# Reading a minibinder's interface with a YncE family protein

The surface this binder covers is mostly β-strand, with exposed backbone, hydrophobic side chains and small polar loops. It belongs to a YncE family protein from an unclassified Streptomyces, and the sequence shown may be a single domain.

Target sequence: MGGFGTLLYVTNQGSDSVSVISTITNAVIATIPVGNTPKGVAVGGLGTRLYVVNADSDTMSVINTDTYAVLRTVPVGANPGGMAVSPDGKSVYVTSQNDDTVTAIGT

The 68-residue starting minibinder: QSKSKKYNKAILYIRPGDGEMFPFEVDFPNKTEKEVEKLIIDFLKELKDSPKTAEEFRKKFKEYAKKQ

Every structure and every effect on binding here is computed, so treat each as a plausible guess that nobody has measured. Each trial mutates the working design, the best binder so far, and is compared with it.

## P51I

What would you predict P51I does to target engagement? It probably strengthens it. The binder's loop proline only grazes target F4, whereas isoleucine rests against the ring, plausibly burying more hydrophobic surface. Binder K48 also gains hydrogen bonds to the backbone of target T23 and I24. We keep P51I.

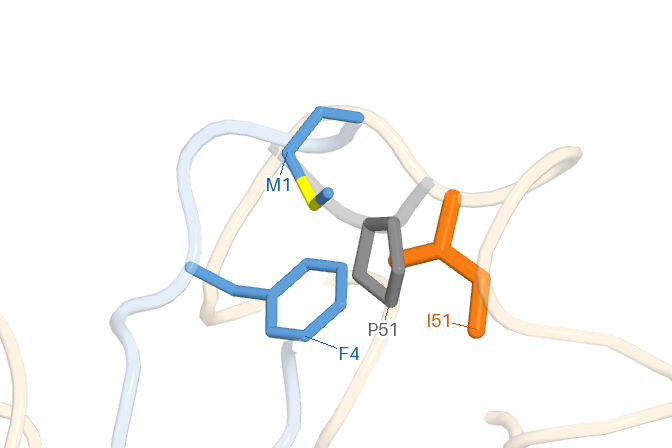
P51I beside target M1 and F4, with the old side chain gray, the new one orange and target residues blue. In every panel, a dashed line is a polar contact in that particular model; the description keeps to bonds found in a majority of the models.

## N8E+K45N

Does N8E+K45N weaken or strengthen binding? It is predicted to strengthen it. In the binder's opening loop, N8 hydrogen-bonds to the backbone of target Q13; E8 extends this to G14 and S15, including the serine side chain. Carboxylates generally suit loops offering backbone amides and hydroxyls. On the binder's first helix, N45 adds a hydrogen bond to target N26, which lysine merely touches. Either mutation could be responsible, and both stay.

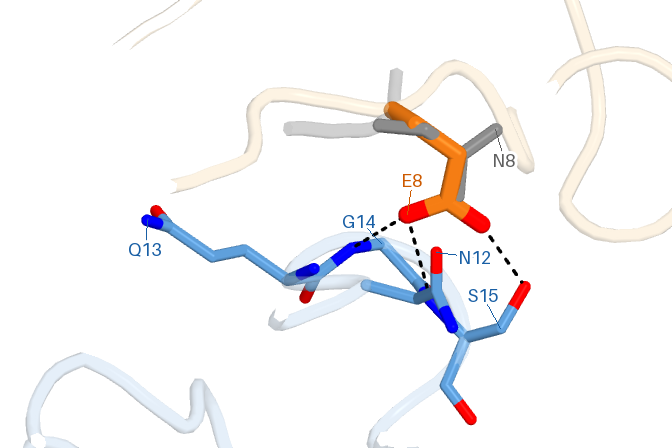
N8E with target N12, Q13, G14 and S15, the old binder overlaid on the new pose.

## E8S+K9H

Does the binder bind better with E8S+K9H? No, the prediction is worse. Serine bonds only to target Q13, apparently too short to reproduce glutamate's network. On the binder's first strand, histidine gives up lysine's backbone pairing with target Q13 for contacts with V10, T11 and N12, while binder I11 loses its pairing with target T11. The working design stands.

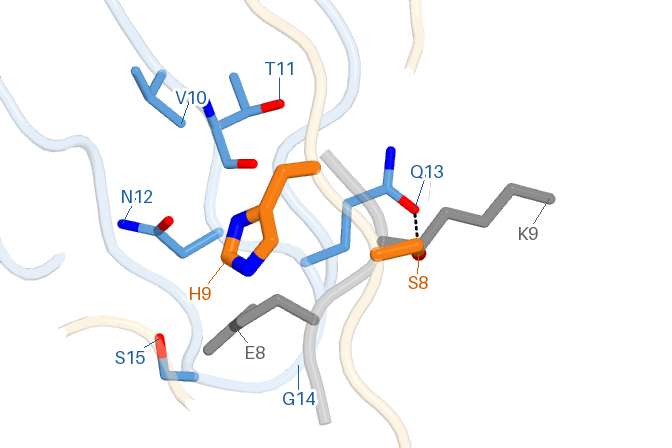
E8S+K9H along target residues V10 through S15.

## P16Q+E33Q

How should P16Q+E33Q affect engagement? It probably becomes stronger. Binder loop position 16 only brushes target F4, before and after. On the first helix, Q33 lies against target N12, giving up glutamate's contacts with S15 and T31 and its hydrogen bond to S17. These contacts do not readily explain the gain. Both mutations carry forward.

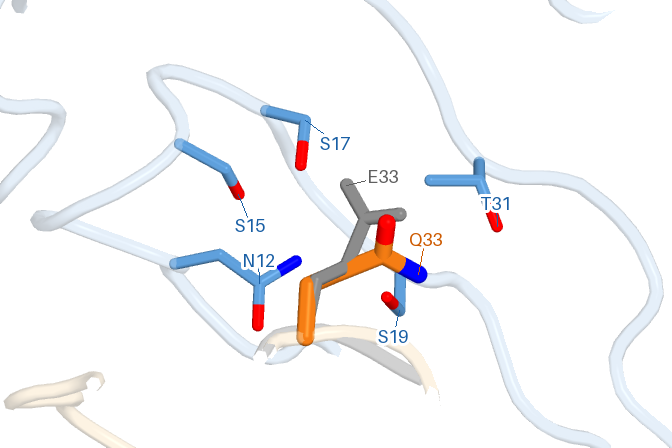
E33Q among target N12, S15, S17, S19 and T31.

## Y13W+M21D

Is binding weaker or stronger with Y13W+M21D? It is computed to be weaker. On the binder's first strand, tryptophan keeps the backbone pairing with target Y9 and reaches V43, but loses tyrosine's contacts with T11 and K39 through V41. In a binder loop, aspartate abandons methionine's packing against target Y9, V41 and A42. Poorer coverage of this largely nonpolar patch may be the cost. We keep neither.

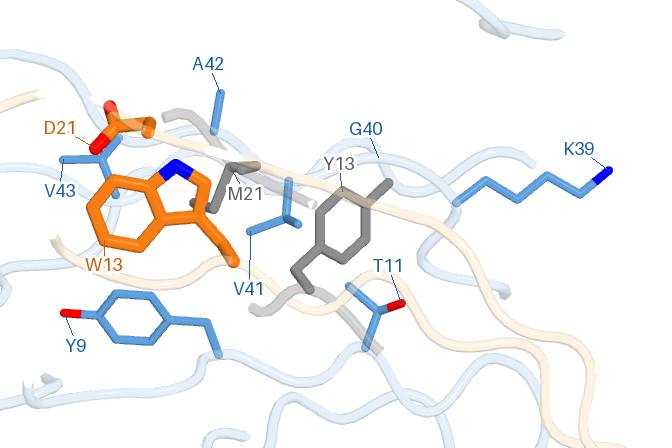
Y13W+M21D with target Y9, T11 and K39 through V43.

## Y7N+Q16D

Does Y7N+Q16D make a better binder? Yes, predicted binding improves. Binder D16 touches and hydrogen-bonds to target T6, where glutamine only skims F4. Loop position 7 loses its faint contact with target G14. Elsewhere, binder K3 gains a salt bridge to the target's own D16 and a hydrogen bond to target T37, so the benefit may be partly indirect. Both mutations join the working design.

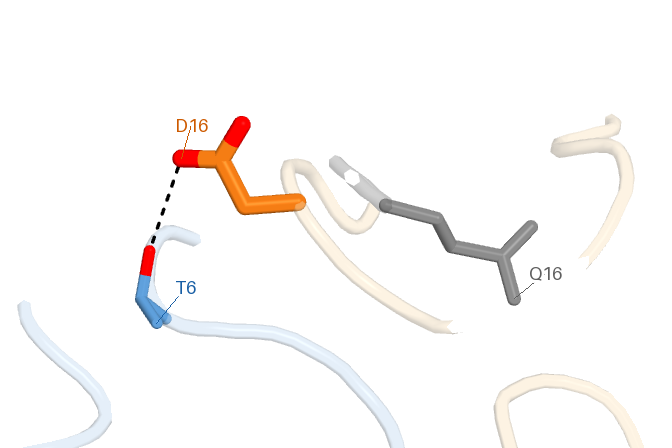
Q16D beside target T6, the old binder overlaid on the new pose.

## I11E+D18N

What consequence do you expect from I11E+D18N? Probably much weaker engagement. Glutamate preserves the binder strand's backbone bonds to target T11 but loses isoleucine's packing against K39, although opposite charges might seem attractive. In the binder's loop, N18 drops aspartate's backbone bond to target G3. Either loss could matter, and both mutations are discarded.

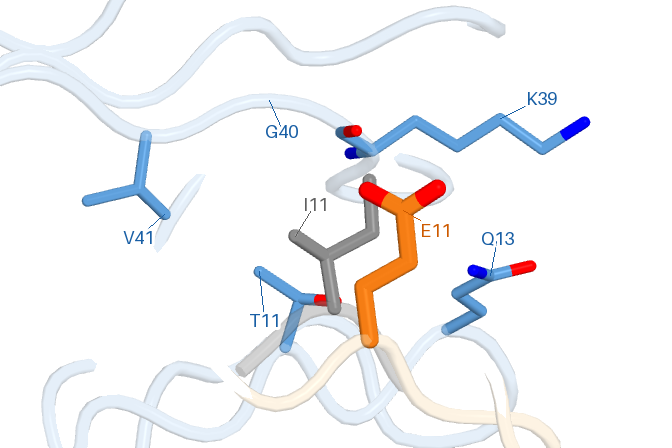
I11E near target T11, Q13, K39, G40 and V41.

## K3R+K5A

Does K3R+K5A loosen or tighten binding? It loosens predicted binding greatly. In the binder's opening loop, K3 touches target G14, forms a salt bridge with D16 and hydrogen-bonds to T37. Arginine retains the charge yet holds no steady contact. Alanine also loses binder K5's glancing contact with target G14 and S15. The binder's tip seems to come unmoored, and both lysines stay.

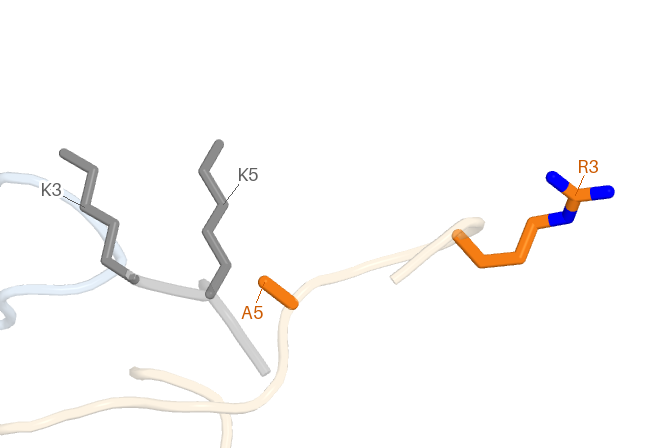
K3R+K5A, the old binder overlaid on the new pose, with no target residue near enough to draw.

## I41A+F57L

Is the target bound better with I41A+F57L? No, far worse in the prediction. On the binder's first helix, I41 covers target N26 and A27, whereas alanine hardly reaches N26. On the second, leucine keeps phenylalanine's contact with target F4 but loses L8. Both smaller side chains presumably leave the interface underfilled, and we drop them.

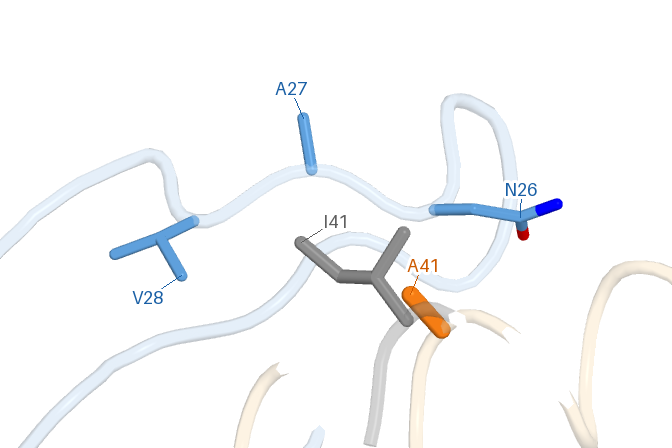
I41A beside target N26, A27 and V28.

## E37N

What does E37N do to engagement? It probably weakens it sharply. This first-helix position still hydrogen-bonds to target S19 and touches V28, but no longer nestles against S19. Binder K3 also loses its bonds to target D16 and T37. The lone mutation suggests that glutamate's reach, charge or both matter, so E37 remains.

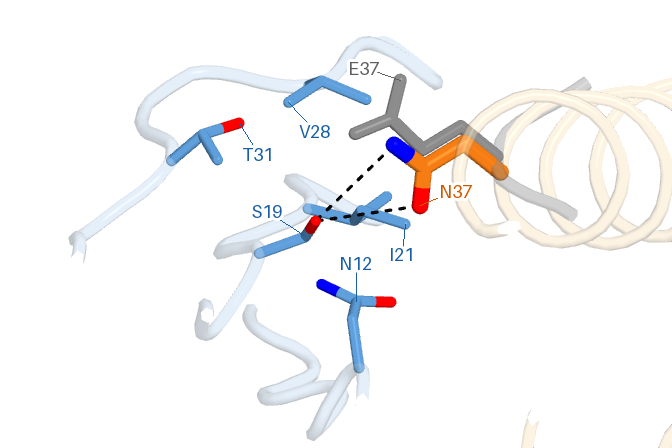
E37N among target N12, S19, I21, V28 and T31.

## E37W+N45S

Will E37W+N45S weaken or strengthen binding? It is expected to weaken it greatly. Tryptophan retains glutamate's contacts with target S19 and V28, though not its charge. Serine keeps the hydrogen bond to target N26 but loses asparagine's packing, and binder K3 and E8 shed some contacts. These modest shifts only partly explain so large a drop. Neither mutation stays.

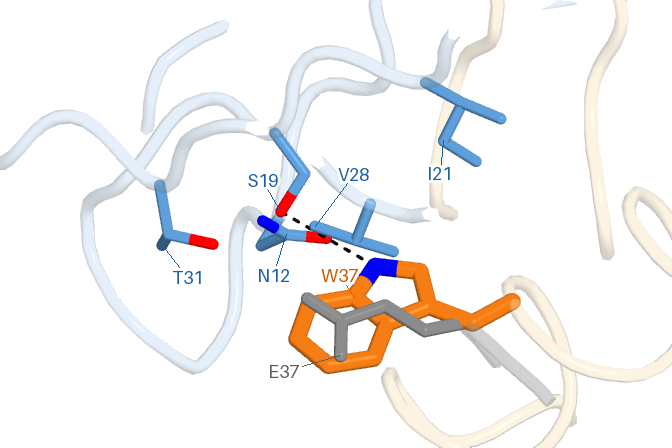
E37W among target N12, S19, I21, V28 and T31.

## E8N+D18G

Does binding improve with E8N+D18G? No, it is predicted to worsen. Returning to asparagine removes binder E8's network with target N12 through S15, and glycine loses the backbone bond to target G3. Binder N7 takes over some of E8's contacts, apparently without making up the losses, while binder K9 detaches from target Q13. The working design is unchanged.

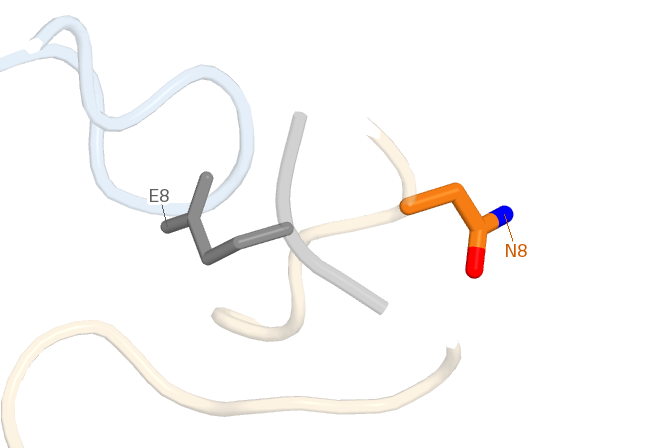
E8N, the old binder overlaid on the new pose, with no target residue within drawing distance.

## D16E+I41L

What would you forecast for D16E+I41L? Probably far weaker engagement. The longer acid in the binder's loop touches target G5 instead of hydrogen-bonding to T6. Leucine meets target N26 and A27 as isoleucine does, while binder Y13 loses target A42 and V43. The missing T6 bond is a suspect, but leucine's different branching may also matter. We keep neither.

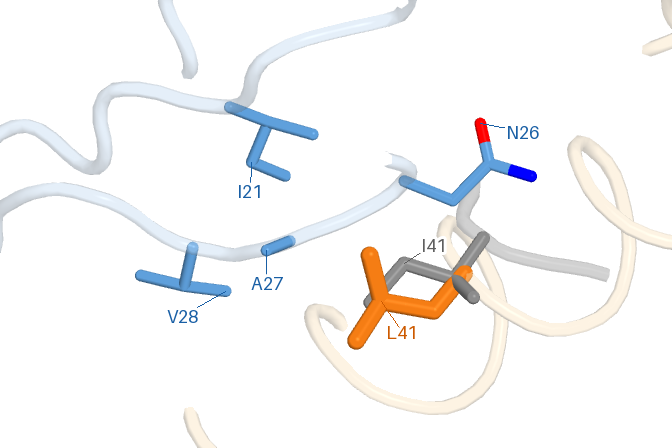
I41L with target I21, N26, A27 and V28.

## L44R

Does L44R weaken or strengthen the interaction? It is modelled as much weaker. On the binder's first helix, arginine retains leucine's contacts with target T23 and N26 and adds hydrogen bonds to both. However, neighbouring binder K48 loses its own T23 bond and its contact with target F4. Arginine may crowd or repel that lysine, so new hydrogen bonds need not mean a net gain. L44 stays.

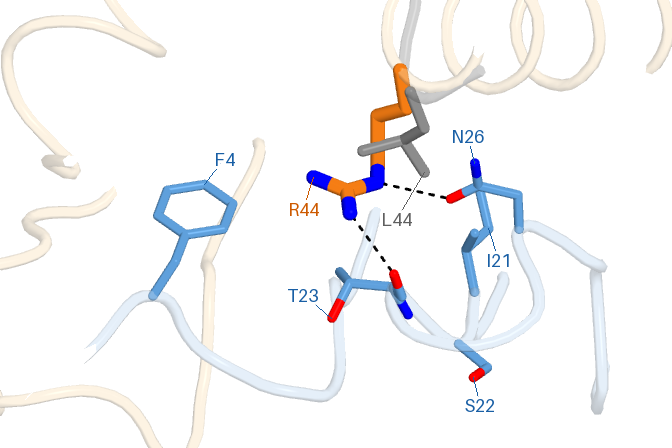
L44R with target F4, I21, S22, T23 and N26.

## R15Q+K52R

Does the binder hold on better with R15Q+K52R? No, computed binding is far worse. Binder R15 pairs its strand backbone with target T6 and L7, lies across L7, Y9, V43 and G47, and hydrogen-bonds to Y9 and G47. Glutamine makes only a backbone bond to target G5. Binder loop position 52 grazes target G3 and F4 either way, making R15Q the likelier, though unisolated, cause. Both are dropped.

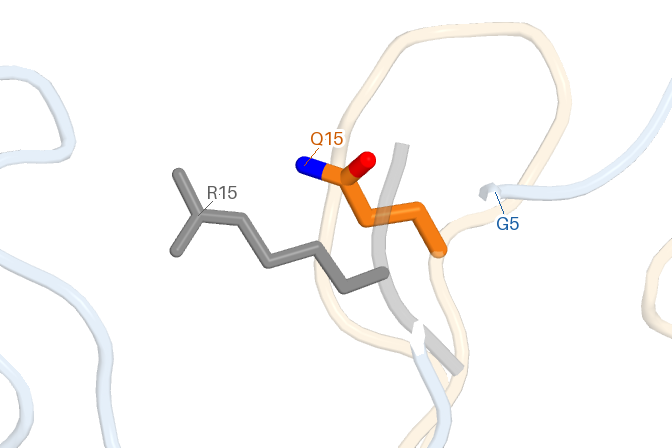
R15Q beside target G5, the old binder overlaid on the new pose.

## K5L+A54I

How would engagement respond to K5L+A54I? It probably weakens. Leucine loses lysine's light touch on target G14 and S15, while isoleucine on the binder's second helix settles against target F4, which alanine scarcely reaches. Binder Y13 and R15 also change partners, so strand adjustments may outweigh the added packing. Neither mutation carries forward.

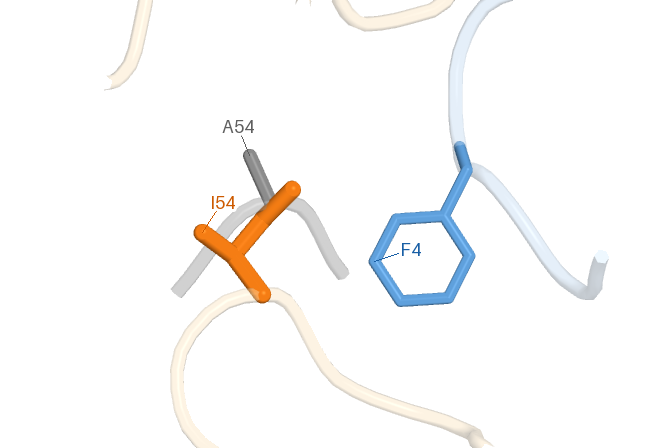
A54I beside target F4.

## E8K+E37D

Is binding strengthened or weakened by E8K+E37D? Greatly weakened, by prediction. Lysine touches target G14 but loses all of glutamate's hydrogen bonds to that loop, consistent with a site suited to an acceptor. Aspartate keeps the bond to target S19 but, like asparagine earlier, loses the packing there, suggesting that charge alone is insufficient. Both glutamates stay.

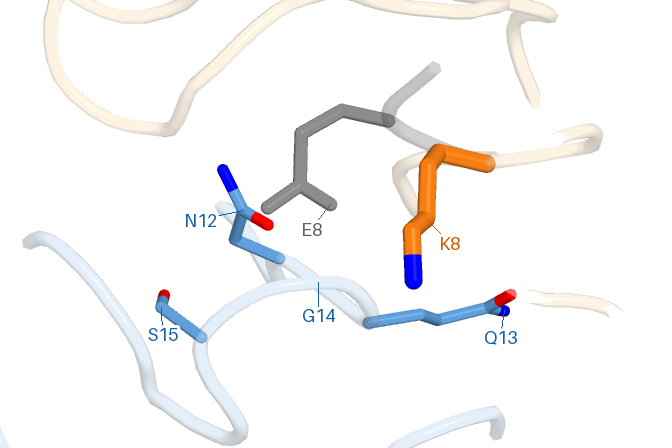
E8K with target N12, Q13, G14 and S15.

## What this target wants

The best design carries Y7N+N8E+P16D+E33Q+K45N+P51I. It is predicted to bind far better than the start, with a confidently modelled interface.

Its sequence: QSKSKKNEKAILYIRDGDGEMFPFEVDFPNKTQKEVEKLIIDFLNELKDSIKTAEEFRKKFKEYAKKQ

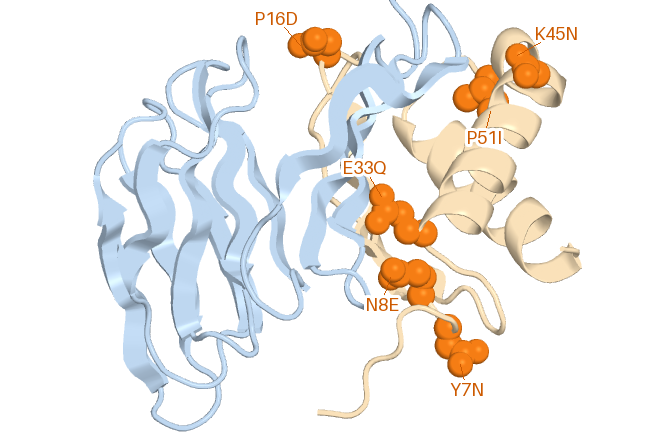
The whole final complex, target pale blue and binder pale orange, with side chains that differ from the start as orange spheres.

The predictions favor a binder strand paired with the target's backbone, presenting hydrophobic I11, aromatic Y13 and long, hydrogen-bonding R15. Around it, they favor particular polar side chains: lysine at 3 for target D16, glutamate at 8 for the target's Q13 to S15 loop, and aspartate at 16 for target T6.

On the helical side, they favor glutamate at 37 against target S19, aliphatic residues at 40, 41 and 44, and N45 and K48 hydrogen-bonding around target N26. Binder I14, I51 and F57 supply hydrophobic cover for target F4.

They disfavor replacing the binder's E8 or E37, shrinking its packing residues, and putting charge at 11 or 44, although much of this evidence comes from paired mutations. Even conservative swaps deserve caution, because matching a side chain's charge or size may not preserve its geometry.